User: The target is an amino acid racemase from an unclassified Mesorhizobium, possibly just one domain of it.

Target sequence: MEAARGLEAAGAHGLVICTNTMHKLADDVQAAVSIPLIHIADATAHAVVEAGVKRPALLATRFTMEQDFYKGRLADKYGLQPVVPNQAGRDMVHRVIYDELCQGVVEDRSKAAYIAEVGRMRRDEKVDSVIMGCTEITMLIGQGDFDIPVFDTTRIHAEAAIEFALS

Starting nanobody, numbered sequentially along the chain: QVQLQESGGGLVQAGGSLRLSCAASGSISSDYYPGWYRQAPGKQREFVAISYSGYTYYAGSVKGRFTISRDNAKNTVYLQMNSLEPEDTAVYYCNVWDSSRDYWGQGTQVTVSA

Here is the predicted structure of the unmutated complex.
Amino acid sequence: MEAARGLEAAGAHGLVICTNTMHKLADDVQAAVSIPLIHIADATAHAVVEAGVKRPALLATRFTMEQDFYKGRLADKYGLQPVVPNQAGRDMVHRVIYDELCQGVVEDRSKAAYIAEVGRMRRDEKVDSVIMGCTEITMLIGQGDFDIPVFDTTRIHAEAAIEFALS
Amino acid sequence: QVQLQESGGGLVQAGGSLRLSCAASGSISSDYYPGWYRQAPGKQREFVAISYSGYTYYAGSVKGRFTISRDNAKNTVYLQMNSLEPEDTAVYYCNVWDSSRDYWGQGTQVTVSA
Repeated sequence: MEAARGLEAAGAHGLVICTNTMHKLADDVQAAVSIPLIHIADATAHAVVEAGVKRPALLATRFTMEQDFYKGRLADKYGLQPVVPNQAGRDMVHRVIYDELCQGVVEDRSKAAYIAEVGRMRRDEKVDSVIMGCTEITMLIGQGDFDIPVFDTTRIHAEAAIEFALS
Repeated sequence: QVQLQESGGGLVQAGGSLRLSCAASGSISSDYYPGWYRQAPGKQREFVAISYSGYTYYAGSVKGRFTISRDNAKNTVYLQMNSLEPEDTAVYYCNVWDSSRDYWGQGTQVTVSA
């Protein structure tokens, strides 16, 4: 809260929270300042809606996938149906981020596991798109790996912040 | 802990077939990502095939020729390799992966003669 108020006092016209996990505090941060907070879930939801899909697979840290602040916002505010992997899939996705991608390690086995889990979710849970909810995931997979839309939340959030700053 | 043992490698002429087996000492249930990888001399290990909960995915170079399958009752993962080419010559490794660890076999040599 103190950092957000400091930026407002310095004349900032909008606030950006740079990680999906930190957006859990979004309501508290917005309540502390009078300038708009650019929430990564809102920017992502707009991209999903614009693409005409509604049931994205959410791949992110365990915290983001398992807590309701991100999924709940997409569902409650935008009517989307975000889907996370089952427990084993969430553990796999998280471990690859923490133990490999954050260390700069990109393994073909881990790429194959991500693709297989999305494939299962397409077949069994009818997902129609993919949200890459962690910057590091872009080191491993991208749009070229899927024939359904892939949303890079880091890129989408940065573009939304730039558009706000230019408006 | 899971221990893996590959078998079924050997020498075969181009156009031939081999079936690799990977026997696991522990359960390889639906929560695991069993797969096959290969390493040719002087090259990095590369992905061949993976299976998870009925979904399969293949490297482009083997798609349509190779088939991964599993027999949960025997705790075994298979790779059926058809229409083999000399470029398929490599040591083939079985891998089984869960949320905590991966497990690798020791490898089995496949040699495809022209």

Model: All the structures here are models, and every effect on binding is a computed estimate that no experiment has checked.

User: What happens in the first round, with D102N in the binder's CDR3?

Model: The calculation strongly disfavors it. In the starting design, D102 forms a salt bridge with target R109. Asparagine is similar in size but uncharged, and the variant cannot be placed reliably on the target, which suggests that the charge pair helps anchor the loop. The starting design remains the baseline.

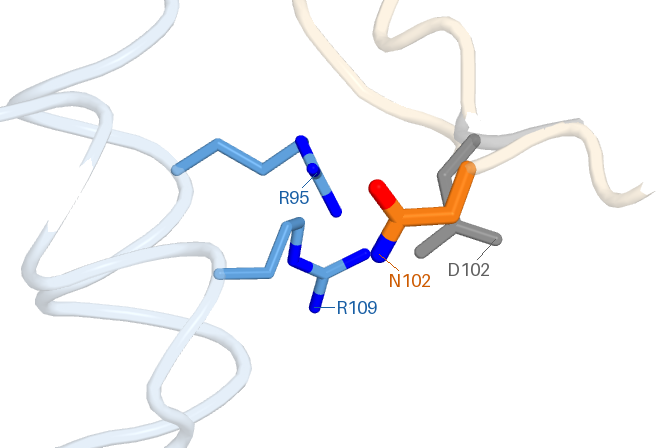
D102N is shown near target R95 and R109, with the variant laid onto the earlier pose, the old side chain gray, the new one orange and target residues blue. These views use one predicted model apiece and draw its polar contacts as dashes; the text follows the consensus of the predictions, so the two can differ.

User: What about Y55D, in CDR2?

Model: This variant is less likely to bind, by the model, and is dropped. Y55 lies against target A116 and G119, whose small size leaves room for a flat ring. Aspartate probably covers that helical surface poorly, though the variant's pose is too uncertain to show what it does.

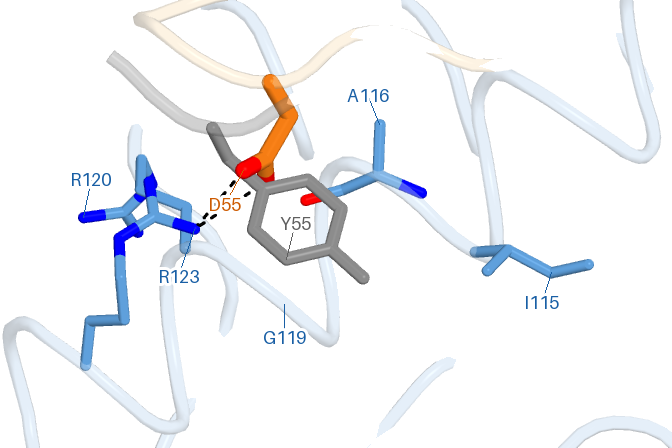
Y55D is shown with target I115, A116, G119, R120 and R123.

User: How do S53N and Y57D in CDR2 fare together with S100G in CDR3?

Model: The combination is heavily disfavored by the calculation, so the baseline stands. Beforehand, S53 rests against target R120, Y57 covers target I115, and S100 only grazes target R95. Afterward, no dependable pose emerges. Trading an aromatic ring for a charge beside isoleucine is a plausible cause, but the three effects cannot be separated.

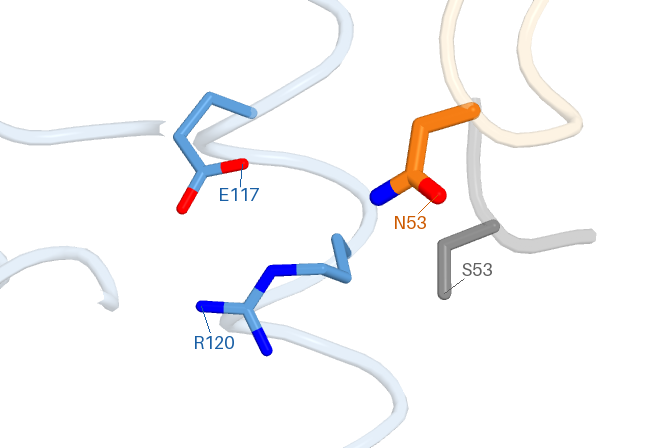
S53N, one of the three substitutions, is shown with target E117 and R120.

User: And D98S, in CDR3?

Model: The model rates it more likely to bind, and it becomes the baseline. Aspartate and serine both make only marginal contact with target R95, so the contacts do not explain the gain. An effect on the loop's own shape is possible.

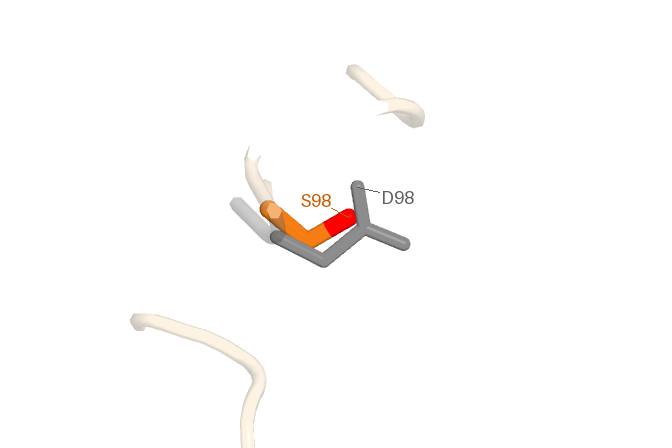
D98S is shown with no target residue close enough to be drawn.

User: What does N95D do, at the base of CDR3?

Model: It is disfavored by the calculation and is not kept. Binder N95 hydrogen-bonds to target R109, and aspartate turns that into a salt bridge. This looks attractive, but the arginine may gain little from another acid when it already has binder D102, and a charge is costly to remove from water.

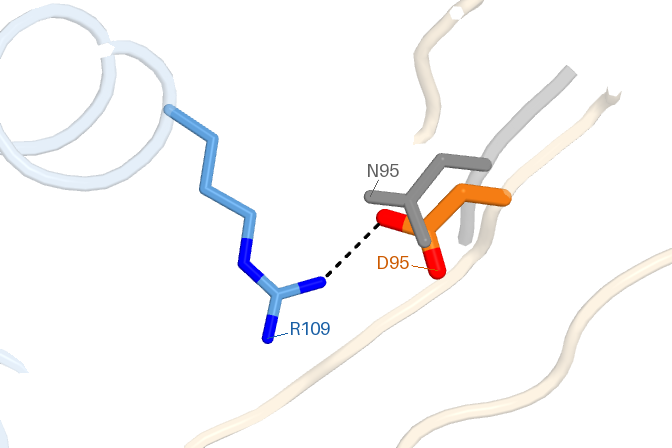
The binder's N95D is shown with target R109.

User: How does S99A, in CDR3, compare with the baseline?

Model: The calculation favors it, so it carries forward. Like serine, alanine sits against target D91 and R95 and makes a backbone hydrogen bond to R95. The hydroxyl therefore seems dispensable, and a methyl group may suit this close fit better. Elsewhere, binder Y52 gains contact with target R120, and binder Y55 with target I115.

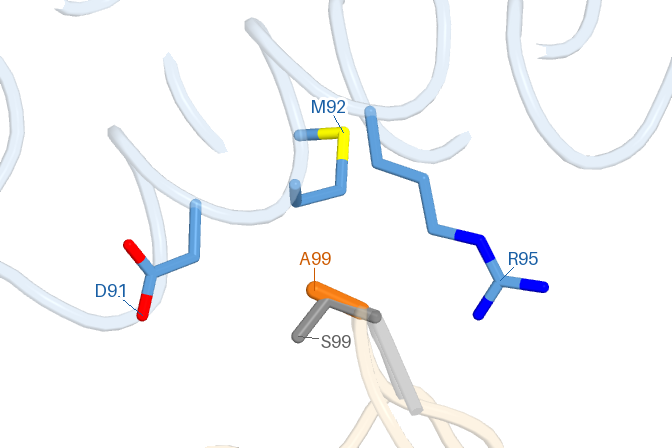
S99A is shown with target D91, M92 and R95.

User: What comes of S53D, in CDR2?

Model: The predicted chance of binding is about the same, and serine stays. In the current baseline, S53 touches target R120 and hydrogen-bonds to target R123 through both backbone and side chain. Aspartate keeps the R120 contact and the backbone bond, and forms a salt bridge with R123. It also comes close to target D124, so attraction and repulsion may cancel.

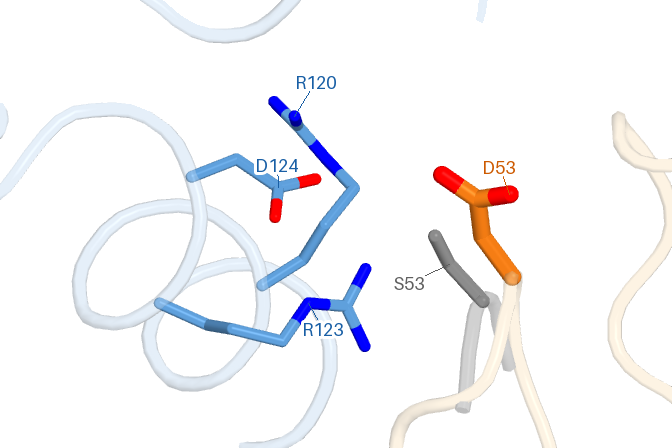
S53D is shown with target R120, R123 and D124.

User: What about A99I, in CDR3?

Model: By the model, it is far less likely to bind, and alanine is retained. Isoleucine still touches target R95 but loses alanine's backbone bond to it and the contact with target D91. Farther away, binder I50 leaves target A113, and binder Y52 loses its packing and hydrogen bond with target E117. The branched side chain probably does not fit and shifts the whole binder.

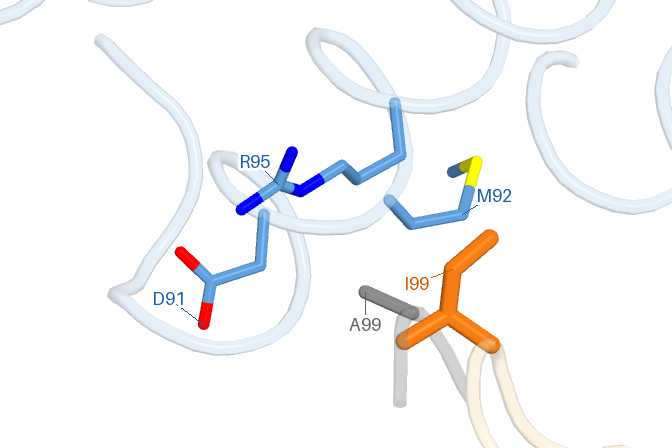
A99I is shown with target D91, M92 and R95.

User: How does S53Q do in CDR2?

Model: It is favored by the calculation and joins the baseline. Glutamine preserves the contact with target R120 and the backbone bond to target R123, while giving up serine's side-chain bond to R123. Binder I50 gains target A116, and binder F47 loses target D108. A neutral polar group may suit this patch of mixed charges, but the contacts offer no clear cause.

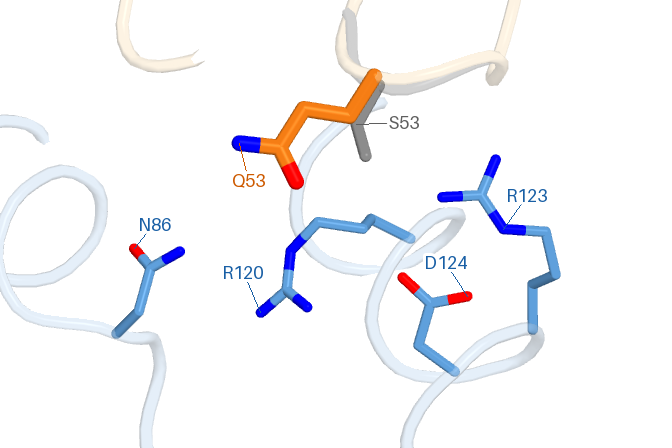
S53Q is shown with target N86, R120, R123 and D124.

User: And Y33F, in CDR1?

Model: The variant is more likely to bind, by the model, and becomes the new baseline. Both rings press against target M92 and A113, a nonpolar spot where tyrosine's hydroxyl may be a burden. Nearby, binder Y52 exchanges its hydrogen bond to target E117 for one to target N86, and binder Q53 also bonds to N86.

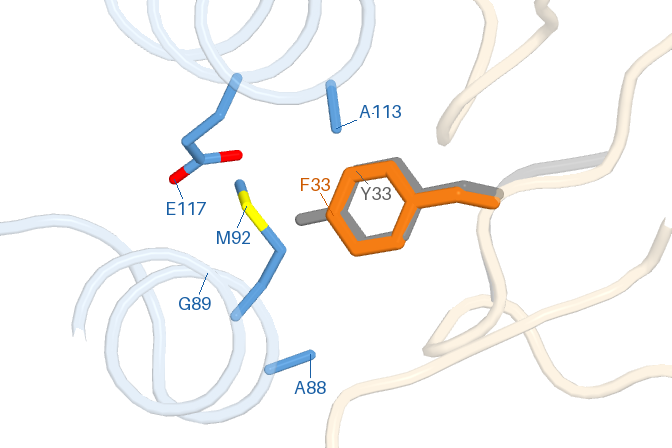
Y33F is shown with target A88, G89, M92, A113 and E117.

User: What is the effect of R101S, in CDR3?

Model: The calculation has no real preference, so arginine stays. R101 merely brushes target R95, and serine has no consistent partner, as befits a position outside the main interface. Binder G54 gains a backbone bond to target R123, without evident benefit.

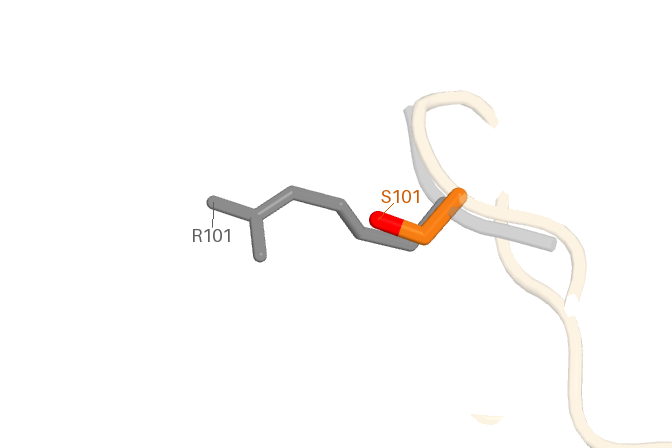
R101S is shown with no target residue near enough to be drawn.

User: What does the model make of A99Q, in CDR3?

Model: It finds binding much less likely, and the baseline is unchanged. Glutamine keeps the contact with target D91 and the backbone bond to target R95, but no longer packs against R95. Binder Y52 also loses target A116, and binder W97 loses target S110. Since polar glutamine and nonpolar isoleucine both fare badly here, size is the likely problem.

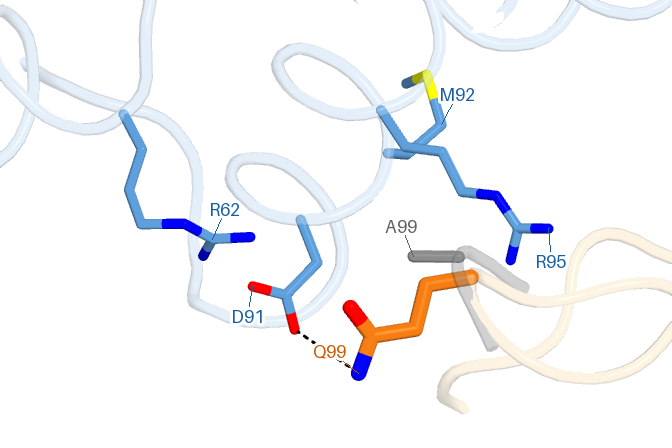
A99Q is shown with target R62, D91, M92 and R95.

User: How about D31Y, in CDR1?

Model: It is neither favored nor disfavored by the calculation, and is left out. D31 touches target A88. Tyrosine keeps that contact and reaches target D91, packing against it and forming a hydrogen bond, while binder G54 gains a backbone bond to target R123. The new D91 contacts may be too exposed to water to add much.

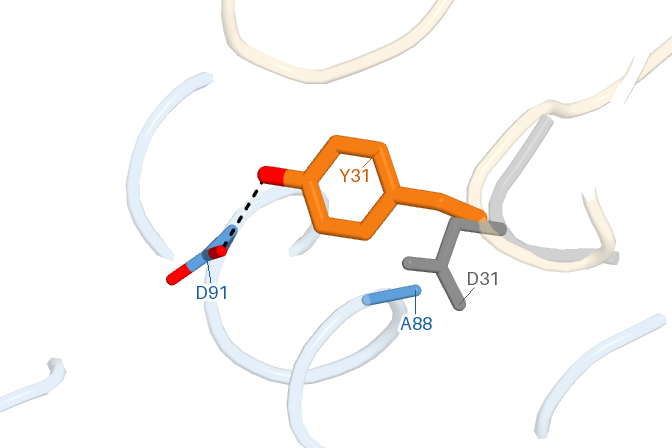
D31Y is shown with target A88 and D91.

User: What happens when S30D in CDR1 is combined with W97F and S100R in CDR3?

Model: The calculation favors the set, and all three enter the baseline. Binder position 30 has no lasting target contact either way, and position 100 only skims target R95. At 97, phenylalanine keeps tryptophan's contacts with target M92, R109 and A113, and trades S110 for the more hydrophobic V96.

Elsewhere, binder F33 gains target A116, binder Y37 gains target D108, and binder R45 forms a salt bridge with target E107. Binder Y52 and Y57 lose target A116 and A112, respectively, and binder N95 loses its hydrogen bond to target R109. The smaller ring may let the binder settle differently, but no single substitution can be credited.

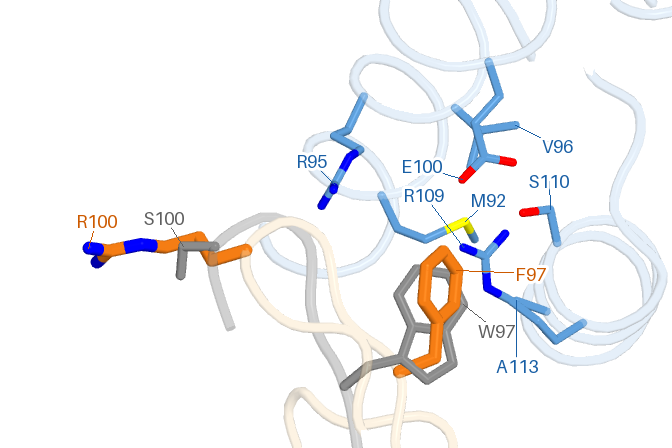
W97F and S100R are shown with target M92, R95, V96, E100, R109, S110 and A113.

User: And F97N, in CDR3?

Model: Binding is less likely, by the model, so phenylalanine stays. Asparagine gives up the packing against target M92, V96, R109 and A113 and makes a hydrogen bond to target R95 instead. Binder D102 gains packing on target R109, while binder F33 loses target A116. A small polar group probably cannot replace a ring on this largely nonpolar surface.

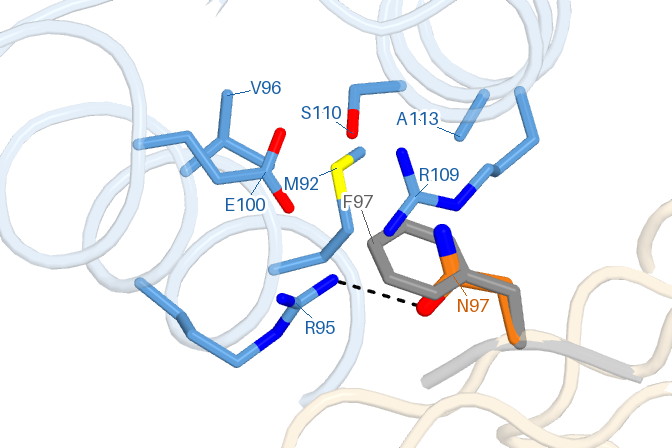
F97N is shown with target M92, R95, V96, E100, R109, S110 and A113.

User: Which design is best overall?

Model: It is the one carrying S30D, Y33F, S53Q, W97F, D98S, S99A and S100R. By the model, it is far more likely to bind than the starting design, and its interface is predicted with confidence.

Final sequence: QVQLQESGGGLVQAGGSLRLSCAASGSISDDYFPGWYRQAPGKQREFVAISYQGYTYYAGSVKGRFTISRDNAKNTVYLQMNSLEPEDTAVYYCNVFSARRDYWGQGTQVTVSA

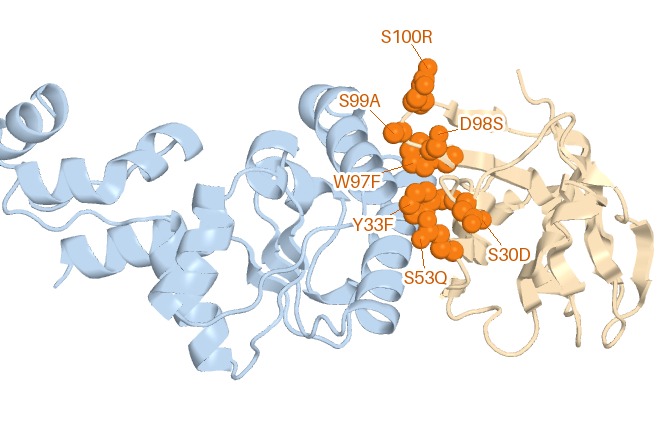
The whole final complex is shown with the target pale blue, the binder pale orange and the side chains that differ from the start as orange spheres.

User: So what does this target want from a binder?

Model: The predictions favor aromatic and other nonpolar side chains across its helices. Binder F33 and F97 cover the patch around target M92 and A113, while binder F47, I50, Y55 and Y57 cover the stretch from target A112 to G119. Binder position 99 does best with a small side chain, ideally alanine, with its backbone bonded to target R95.

Around that core, the model prefers an acid at binder 102 to pair with target R109, and neutral glutamine at binder 53, which joins binder Y52 in bonding to target N86. Framework R45 meets target E107 and D108, though its contribution is not tested separately. Binder positions 31 and 101 appear tolerant.

The predictions argue against bulk at binder 99, small polar or charged replacements for the rings at 55 and 97, and removing the charge at 102. Extra salt bridges are no sure gain: aspartate at binder 95 is disfavored, and at 53 it brings no predicted benefit.